# Mutations in a minibinder against a SpoIIAA-like protein

The target is a SpoIIAA-like protein: MAITYSENDETKTVEFTVSGRVTRADYDKVVAPMQAFIDRHGKVKMIEIIESFDGFEPSVLWPGIKFDFQNIRHISHVAVVSDIGWISPVSKAAGAFLSTKLRTFEMSEVDQARAWVASA

The starting binder is: SEEEERIMKKSLELFAQAEKADEEGNEEETERLAEELLKEAFKSLRVAVKFFPLNYPLAAGQYILLNQ

Predicted complex (target, then binder):
């Protein structure tokens, strides 16, 4: 499974790990519980751990775009954790244009990422 | 800038077309239009962020893969 998903209701945080190619089946298993979590808490924090990424199945693209539009106002903080070289500069560039607070972390720093979102 | 405005305008057109194709149940056209939207929007980081605010790292990765 290319995506793992976990929730922490106390800190209002969802955590994903992405590895390899993201299929529609992987996406479908995660989107419903995440939407319910957002609906339950109203404003949430996100940790995105990217171990590797080999692309999306084409059928994921549009639902992913719609999810972003529907939910960006409900996400206050994003921690992006990856050692992939282009992730950090791309994420920092995107963060400059968003009201969502975004930070990047190396894979060795995942505990710091969790602490950062928990104290938010 | 004029170039970012041009990219934004075309990206909004593609978004509207994808939304319509999705409403009509045309999955193949929806996928094609979503891919075109990604390619167009990523011509400018400022534009891309407006369409992929949460999925920006992975959307950027997809754009890179498509241009290999």
């Amino acid at each position: 499974m290319a995506i793992t998903y976990s929730e922490n209701d106390e800190t209002k945080t969802v955590e994903f790990t992405v590895s390899g190619r993201v299929t529609r089946a992987d996406y479908d298993k995660v989107v419903a519980p995440m939407q319910a979590f957002i609906d339950r808490h109203g404003k949430v924090k996100m940790i995105e751990i990217i171990e590797s990424f080999d692309g999306f199945e084409p059928s994921v693209l549009w639902p992913g775009i719609k999810f972003d539009f529907q939910n960006i106002r409900h996400i206050s903080h994003v921690a992006v954790v990856s050692d992939i070289g282009w992730i950090s500069p791309v994420s920092k560039a995107a963060g400059a244009f968003l009201s969502t607070k975004l930070r990047t972390f190396e894979m060795s720093e995942v505990d710091q990422a969790r602490a950062w979102v928990a104290s938010a | 800038s004029e170039e970012e405005e041009r990219i934004m305008k075309k990206s909004l057109e593609l978004f509207a077309q994808a939304e319509k194709a999705d409403e009509e149940g045309n999955e193949e056209e929806t996928e094609r239009l979503a891919e075109e939207l990604l390619k167009e929007a990523f011509k400018s980081l400022r534009v891309a962020v407006k369409f992929f605010p949460l999925n920006y790292p992975l959307a950027a990765g997809q754009y890179i893969l498509l241009n290999q």

All structures and outcomes here come from computed predictions, and none from measurement.

## Lysine in place of Glu28, tyrosine in place of Lys50

Do these binder mutations favour binding or disfavour it? They are predicted to favour it, and the variant becomes the reference, the best design so far and the base for the next trial. Lys50 only grazes target Phe69, whereas Tyr50 rests against it, plausibly a better match of ring to ring. Binder Leu45 also gains target Ala93 and Phe97. Position 28 has no lasting target contact either way, but its share cannot be separated.

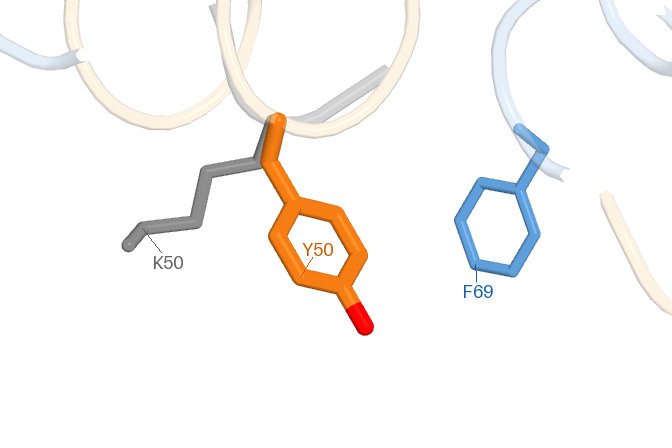
Tyrosine (orange) in place of Lys50 (gray), with target Phe69 (blue). Throughout, dashed lines are the polar contacts of just the one model drawn; some don't hold up in repeat predictions, and the text doesn't count them.

## Phenylalanine in place of Leu54, valine in place of Leu58

Should this pair go into the affinity-maturation round? No; it seems to undermine predicted binding, so the reference stands. In the binder's loop, Phe54 keeps leucine's partners, while the shorter Val58 in helix 4 loses target Val18. Either the bulkier ring or the shorter reach could be responsible.

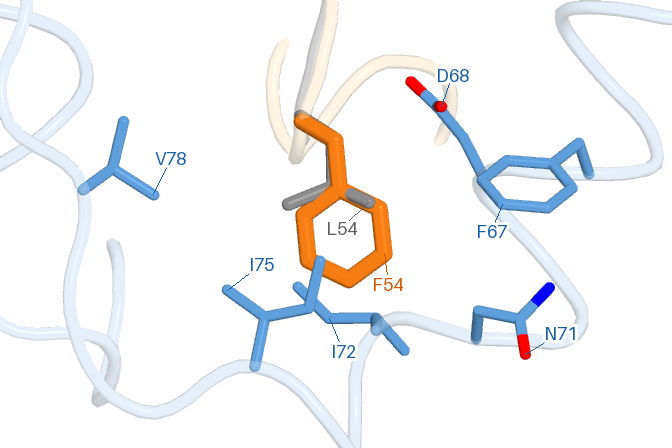
Phenylalanine in place of Leu54, with target Asp68, Asn71, Ile72 and Ile75.

## Glutamate in place of Leu58

Does Glu58 bring about stronger binding than that of the reference? Yes, stronger binding is predicted, and the mutation is carried forward. Glutamate keeps target Phe53 and Phe56 but gives up Val18 and Ile50, the latter now met by binder Pro57. It also lies near the like charge of target Glu48, normally a penalty, so the contacts do not readily explain the gain.

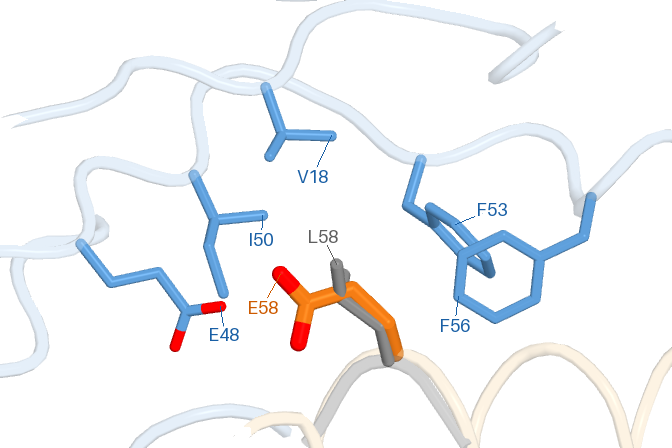
Glutamate in place of Leu58, with target Val18, Glu48, Ile50, Phe53 and Phe56.

## Isoleucine in place of Leu54, serine in place of Glu58

Does this variant hold on to the target more tightly? Seemingly not; its modelled grip loosens. Ile54 adds target Phe67 and Asn71, and Ser58 removes the charge beside target Glu48 while still touching Phe53 and Phe56. These changes look helpful and leave the loss unexplained.

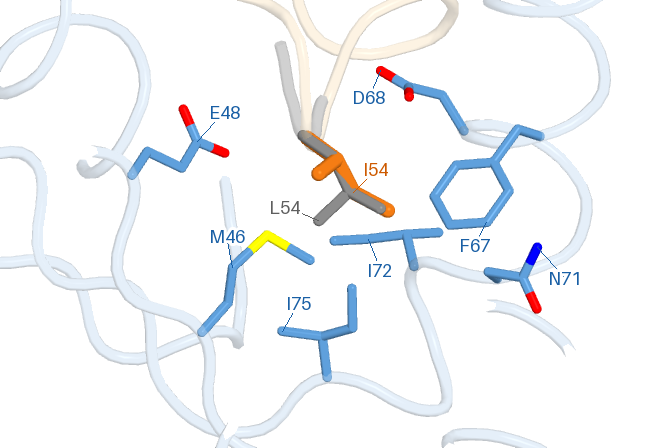
Isoleucine in place of Leu54, with target Met46, Phe67, Asp68, Asn71, Ile72 and Ile75.

## Glutamine in place of Leu45, valine in place of Phe51

Do these helix 3 mutations favour binding or disfavour it? They disfavour it in the prediction. Polar Gln45 keeps target Phe97 but loses Ala93, and the small Val51 lacks the contact that Phe51 makes with target Phe69. Reduced hydrophobic coverage at either site is a likely cause.

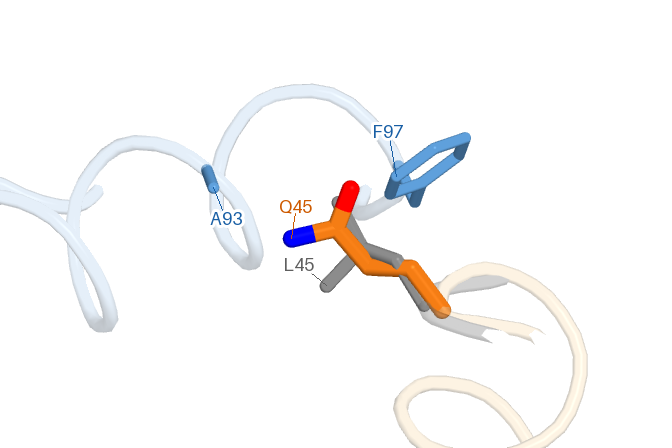
Glutamine in place of Leu45, with target Ala93 and Phe97.

## Phenylalanine in place of Leu37

Should Phe37 be taken into affinity maturation? No; it is expected to undermine binding severely. Both side chains reach from helix 2 to target Ile65, and no contact is lost. The rigid ring may fit poorly in a space that suits leucine.

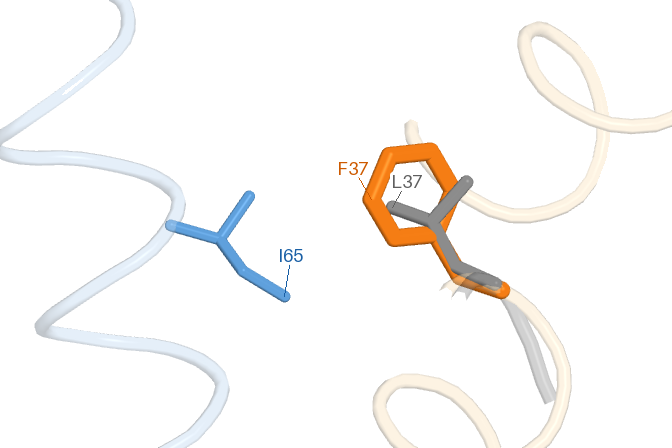
Phenylalanine in place of Leu37, with target Ile65.

## Isoleucine in place of Val49

Does Ile49 give stronger binding than the reference has? No, computed binding weakens. This helix 3 position touches target Ala94, Phe97 and Leu98 before and after. The extra carbon finds no new partner, suggesting that valine already fills this hydrophobic patch.

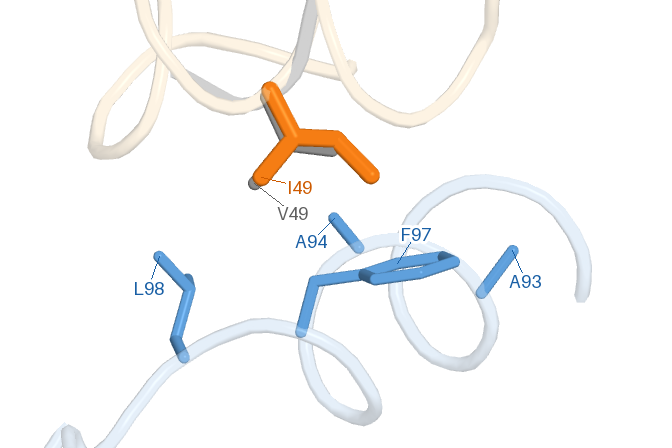
Isoleucine in place of Val49, with target Ala93, Ala94, Phe97 and Leu98.

## Isoleucine in place of Phe15, glycine in place of Ala34

Does this double mutant hold the target more tightly? Seemingly not; its predicted grip loosens greatly. Phe15 in helix 1 spans target Trp62, Ile65 and Phe69, whereas isoleucine reaches only Trp62. In helix 2, Gly34 loses target Trp62 and just brushes Leu61. Both mutations remove nonpolar contact, and glycine may also destabilise the helix.

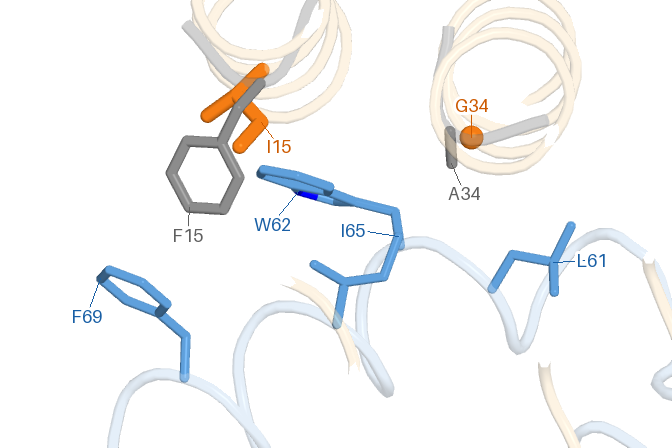
Isoleucine in place of Phe15 and glycine in place of Ala34, with target Leu61, Trp62, Ile65 and Phe69.

## Alanine in place of Val49

Does Ala49 favour binding or disfavour it? It is predicted to disfavour it. Alanine keeps target Ala94 and Phe97 but falls short of Leu98, and binder Leu45 loses target Ala93 and Phe97. Since isoleucine also fares worse, the site appears to prefer valine's size.

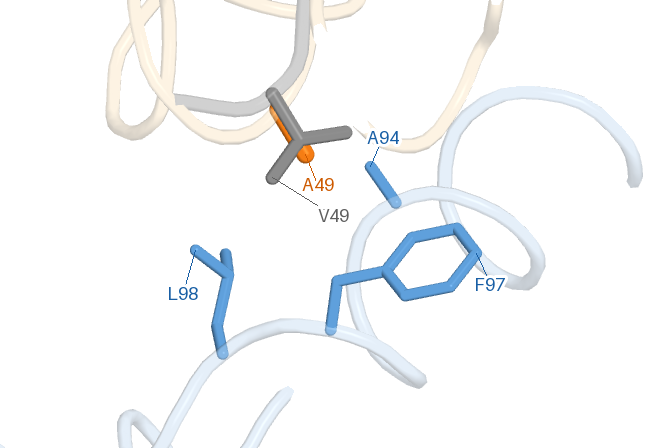
Alanine in place of Val49, with target Ala94, Phe97 and Leu98.

## Phenylalanine in place of both Arg46 and Leu65

Do these two rings belong in the affinity-maturation round? No; they seem to undermine modelled binding. Phe46 lies against target Phe97 as arginine does, while Phe65 keeps target Asp54 and adds Gly55. An acidic loop may offer a ring little, though the contacts single out neither mutation.

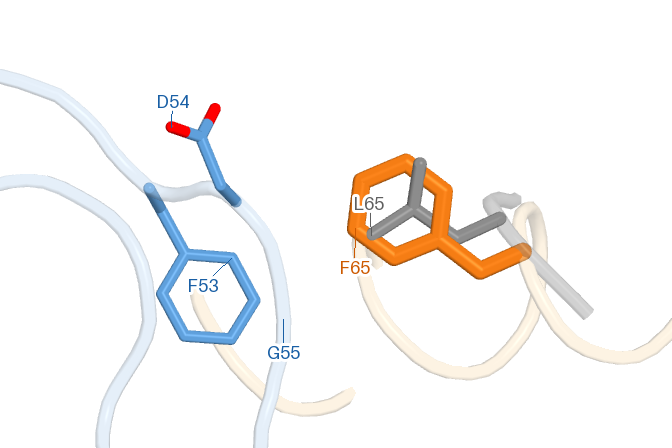
Phenylalanine in place of Leu65, with target Phe53, Asp54 and Gly55.

## Asparagine in place of Thr30

Does Asn30 bring about stronger binding? No; predicted binding roughly matches the reference, which keeps threonine. Either side chain touches target Trp62 from helix 2, so one small polar residue can apparently stand in for the other.

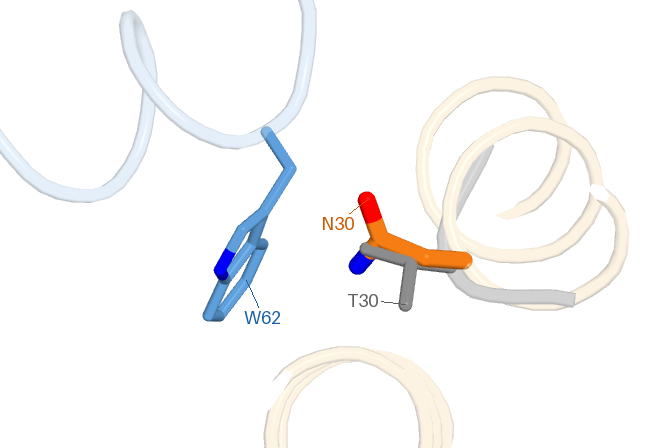
Asparagine in place of Thr30, with target Trp62.

## Alanine in place of Thr30, valine in place of Ala34

Does this variant grip the target more firmly? Seemingly not; its computed hold is far looser. Ala30 loses target Trp62, while Val34 brings more bulk against the same target Leu61 and Trp62 that alanine touches. Lost contact, crowding or both could account for the drop.

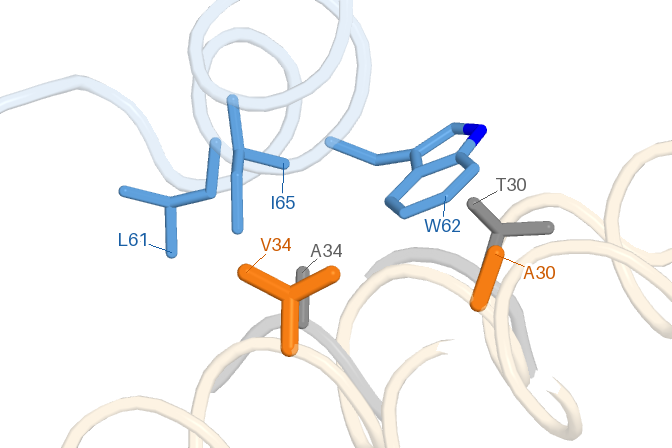
Valine in place of Ala34 and alanine in place of Thr30, with target Leu61, Trp62 and Ile65.

## Methionine in place of Tyr56, phenylalanine in place of Leu65

Do these helix 4 mutations favour binding or disfavour it? They disfavour it, by prediction. Met56 keeps target Val90 and Ala94, and Phe65 adds target Phe53 and Gly55, so no lost partner explains the result. Phe65 is now common to two poorer variants, but each carries a second mutation.

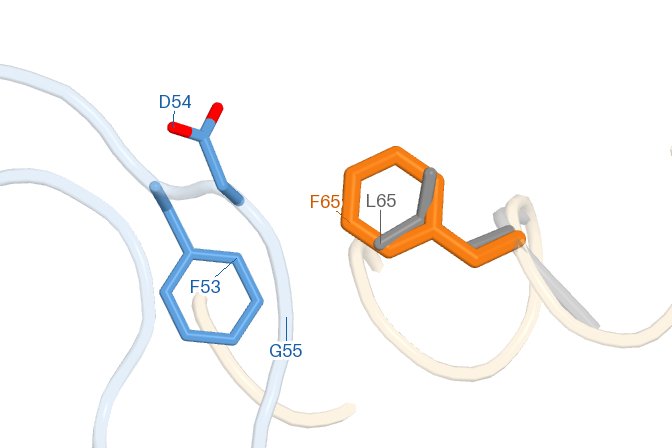
Phenylalanine in place of Leu65, with target Phe53, Asp54 and Gly55.

## Lysine in place of Tyr50, leucine in place of Glu58

Should these reversions go into the affinity-maturation round? No; they are predicted to undermine binding sharply. Lys50 gives up most of tyrosine's contact with target Phe69. Leu58 regains target Val18 and Ile50, while binder Pro57 shifts from target Ile50 to Val80. The result agrees with the earlier preference for glutamate and is consistent with a useful Tyr50.

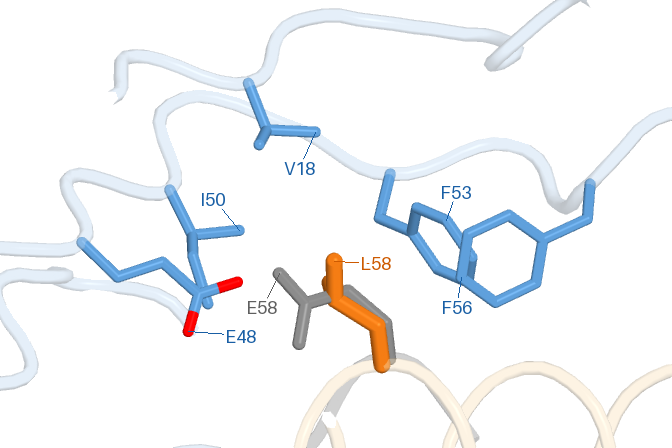
Leucine in place of Glu58, with target Val18, Glu48, Ile50, Phe53 and Phe56.

## Methionine in place of Asp22, tryptophan in place of Leu54

Does this pair bring about stronger binding than that of the reference? No, modelled binding weakens greatly. Asp22 in helix 1 forms a hydrogen bond to target Trp62 and a salt bridge with target Lys66, and methionine keeps neither bond. Trp54 adds target Met34 and Phe67 but loses the backbone hydrogen bond to Asp68. The added bulk probably cannot repay these polar losses.

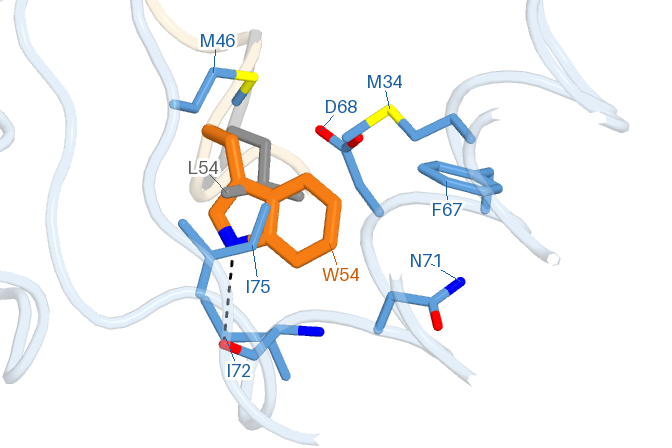
Tryptophan in place of Leu54, with target Met34, Met46, Phe67, Asp68, Ile72 and Ile75.

## Phenylalanine in place of Val49, asparagine in place of Pro57

Does this variant hold on more tightly? Seemingly not; a much looser grip is predicted. Phe49 trades target Leu98 for Ala93, which binder Leu45 loses. Asn57 gains a hydrogen bond to target Ser91 but puts a polar group against target Ile50 and Ile87. An oversized residue 49 would fit the earlier trials, although losing proline's rigidity may matter too.

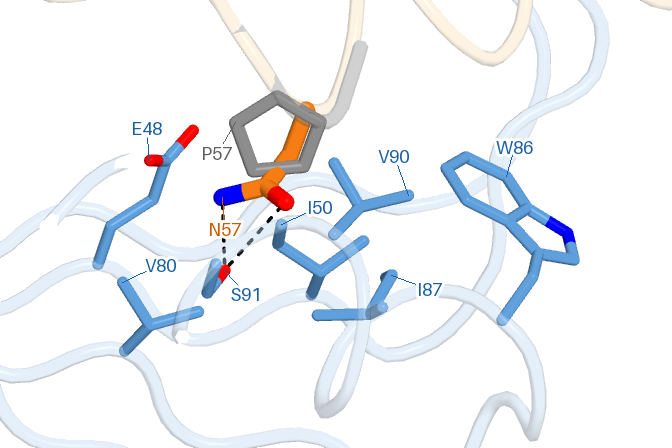
Asparagine in place of Pro57, with target Ile50, Ile87 and Ser91.

## Isoleucine in place of Ala34

Does Ile34 favour binding or disfavour it? It is computed to disfavour it heavily. Isoleucine keeps target Leu61 and Trp62 and reaches Ile65, but binder Leu37 loses its own contact with that residue. A branched side chain probably wedges apart surfaces that alanine lets sit close, as valine may also do.

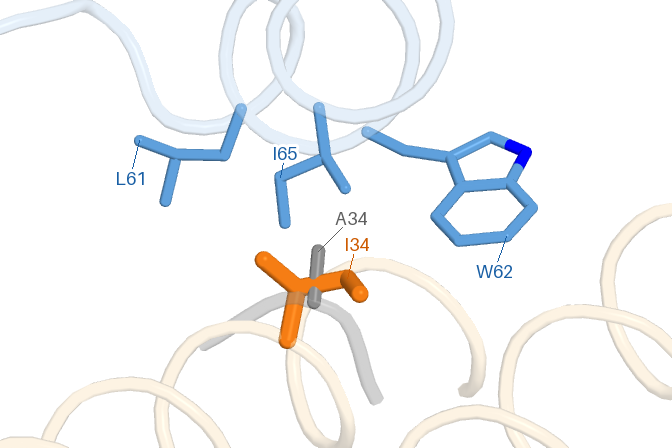
Isoleucine in place of Ala34, with target Leu61, Trp62 and Ile65.

## Serine in place of Asn55, arginine in place of Ile64

Should this pair enter affinity maturation? Yes; it seems to boost predicted binding, and both mutations join the reference. In the loop, Ser55 keeps the backbone hydrogen bond to target Asp68 and adds another, its hydroxyl suiting a carboxylate. Arg64 lies against target Trp86, possibly as a cation against an aromatic face, whereas Ile64 in the previous reference has no stable partner. Either mutation could supply the gain.

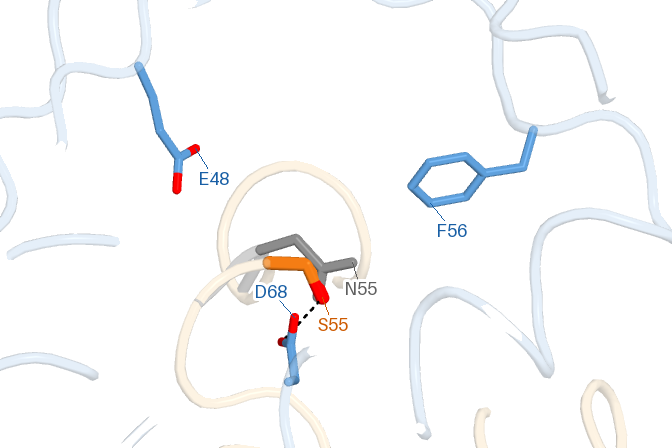
Serine in place of Asn55, with target Glu48, Phe56 and Asp68.

## Tryptophan in place of Tyr56

Does Trp56 bring about stronger binding than that of the reference? No, binding is predicted to weaken. Tryptophan keeps target Val90 and Ala94 and adds Ser91, while binder Ala60 gains target Trp86. These contacts do not explain the loss, though the larger ring may sit less comfortably against the target helix.

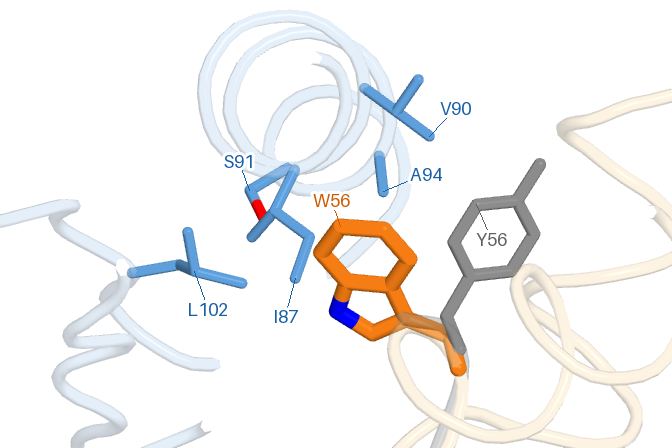
Tryptophan in place of Tyr56, with target Val90, Ser91 and Ala94.

## The final design and what the target wants

The best design carries Lys28, Tyr50, Ser55, Glu58 and Arg64. It has a confidently modelled interface and is predicted to bind far better than the starting binder.

Its sequence is: SEEEERIMKKSLELFAQAEKADEEGNEKETERLAEELLKEAFKSLRVAVYFFPLSYPEAAGQYRLLNQ

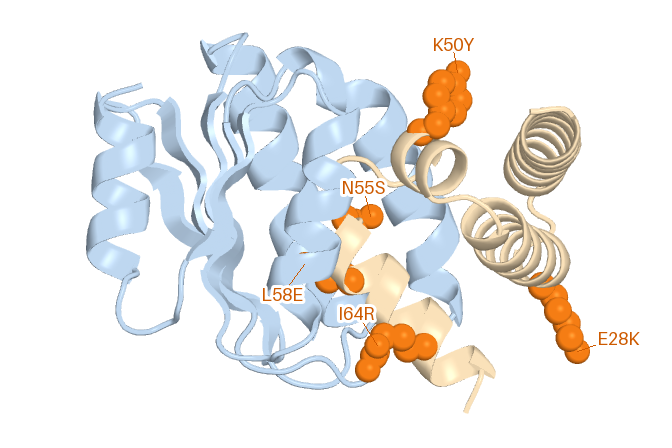
The final complex, with the target pale blue, the binder pale orange and the side chains that differ from the start as orange spheres.

Around target Leu61, Trp62, Ile65 and Phe69, the predictions favour a close nonpolar fit from the binder, with a small alanine at 34 and leucine at 37. Paired mutations also point to aromatic residues at 15 and 50, and to Asp22 for its bonds to target Trp62 and Lys66. Binder position 30 accepts threonine or asparagine. Against target Ala94, Phe97 and Leu98, valine is preferred at 49, probably supported by Leu45.

In the binder's loop and helix 4, the favoured design has Leu54 and Ser55 hydrogen-bonded to target Asp68, and Arg64 on target Trp86, all judged only in pairs. Single mutations support tyrosine over tryptophan at 56 and glutamate over leucine at 58, despite the nearby target Glu48.

The predictions argue against added bulk at binder positions 34, 37, 49 and 56, against shrinking 49 and, less certainly, against large rings at 54 and 65. They appear to reward side chains that fit and preserve hydrogen bonds, since several variants that touch more of the target fare worse.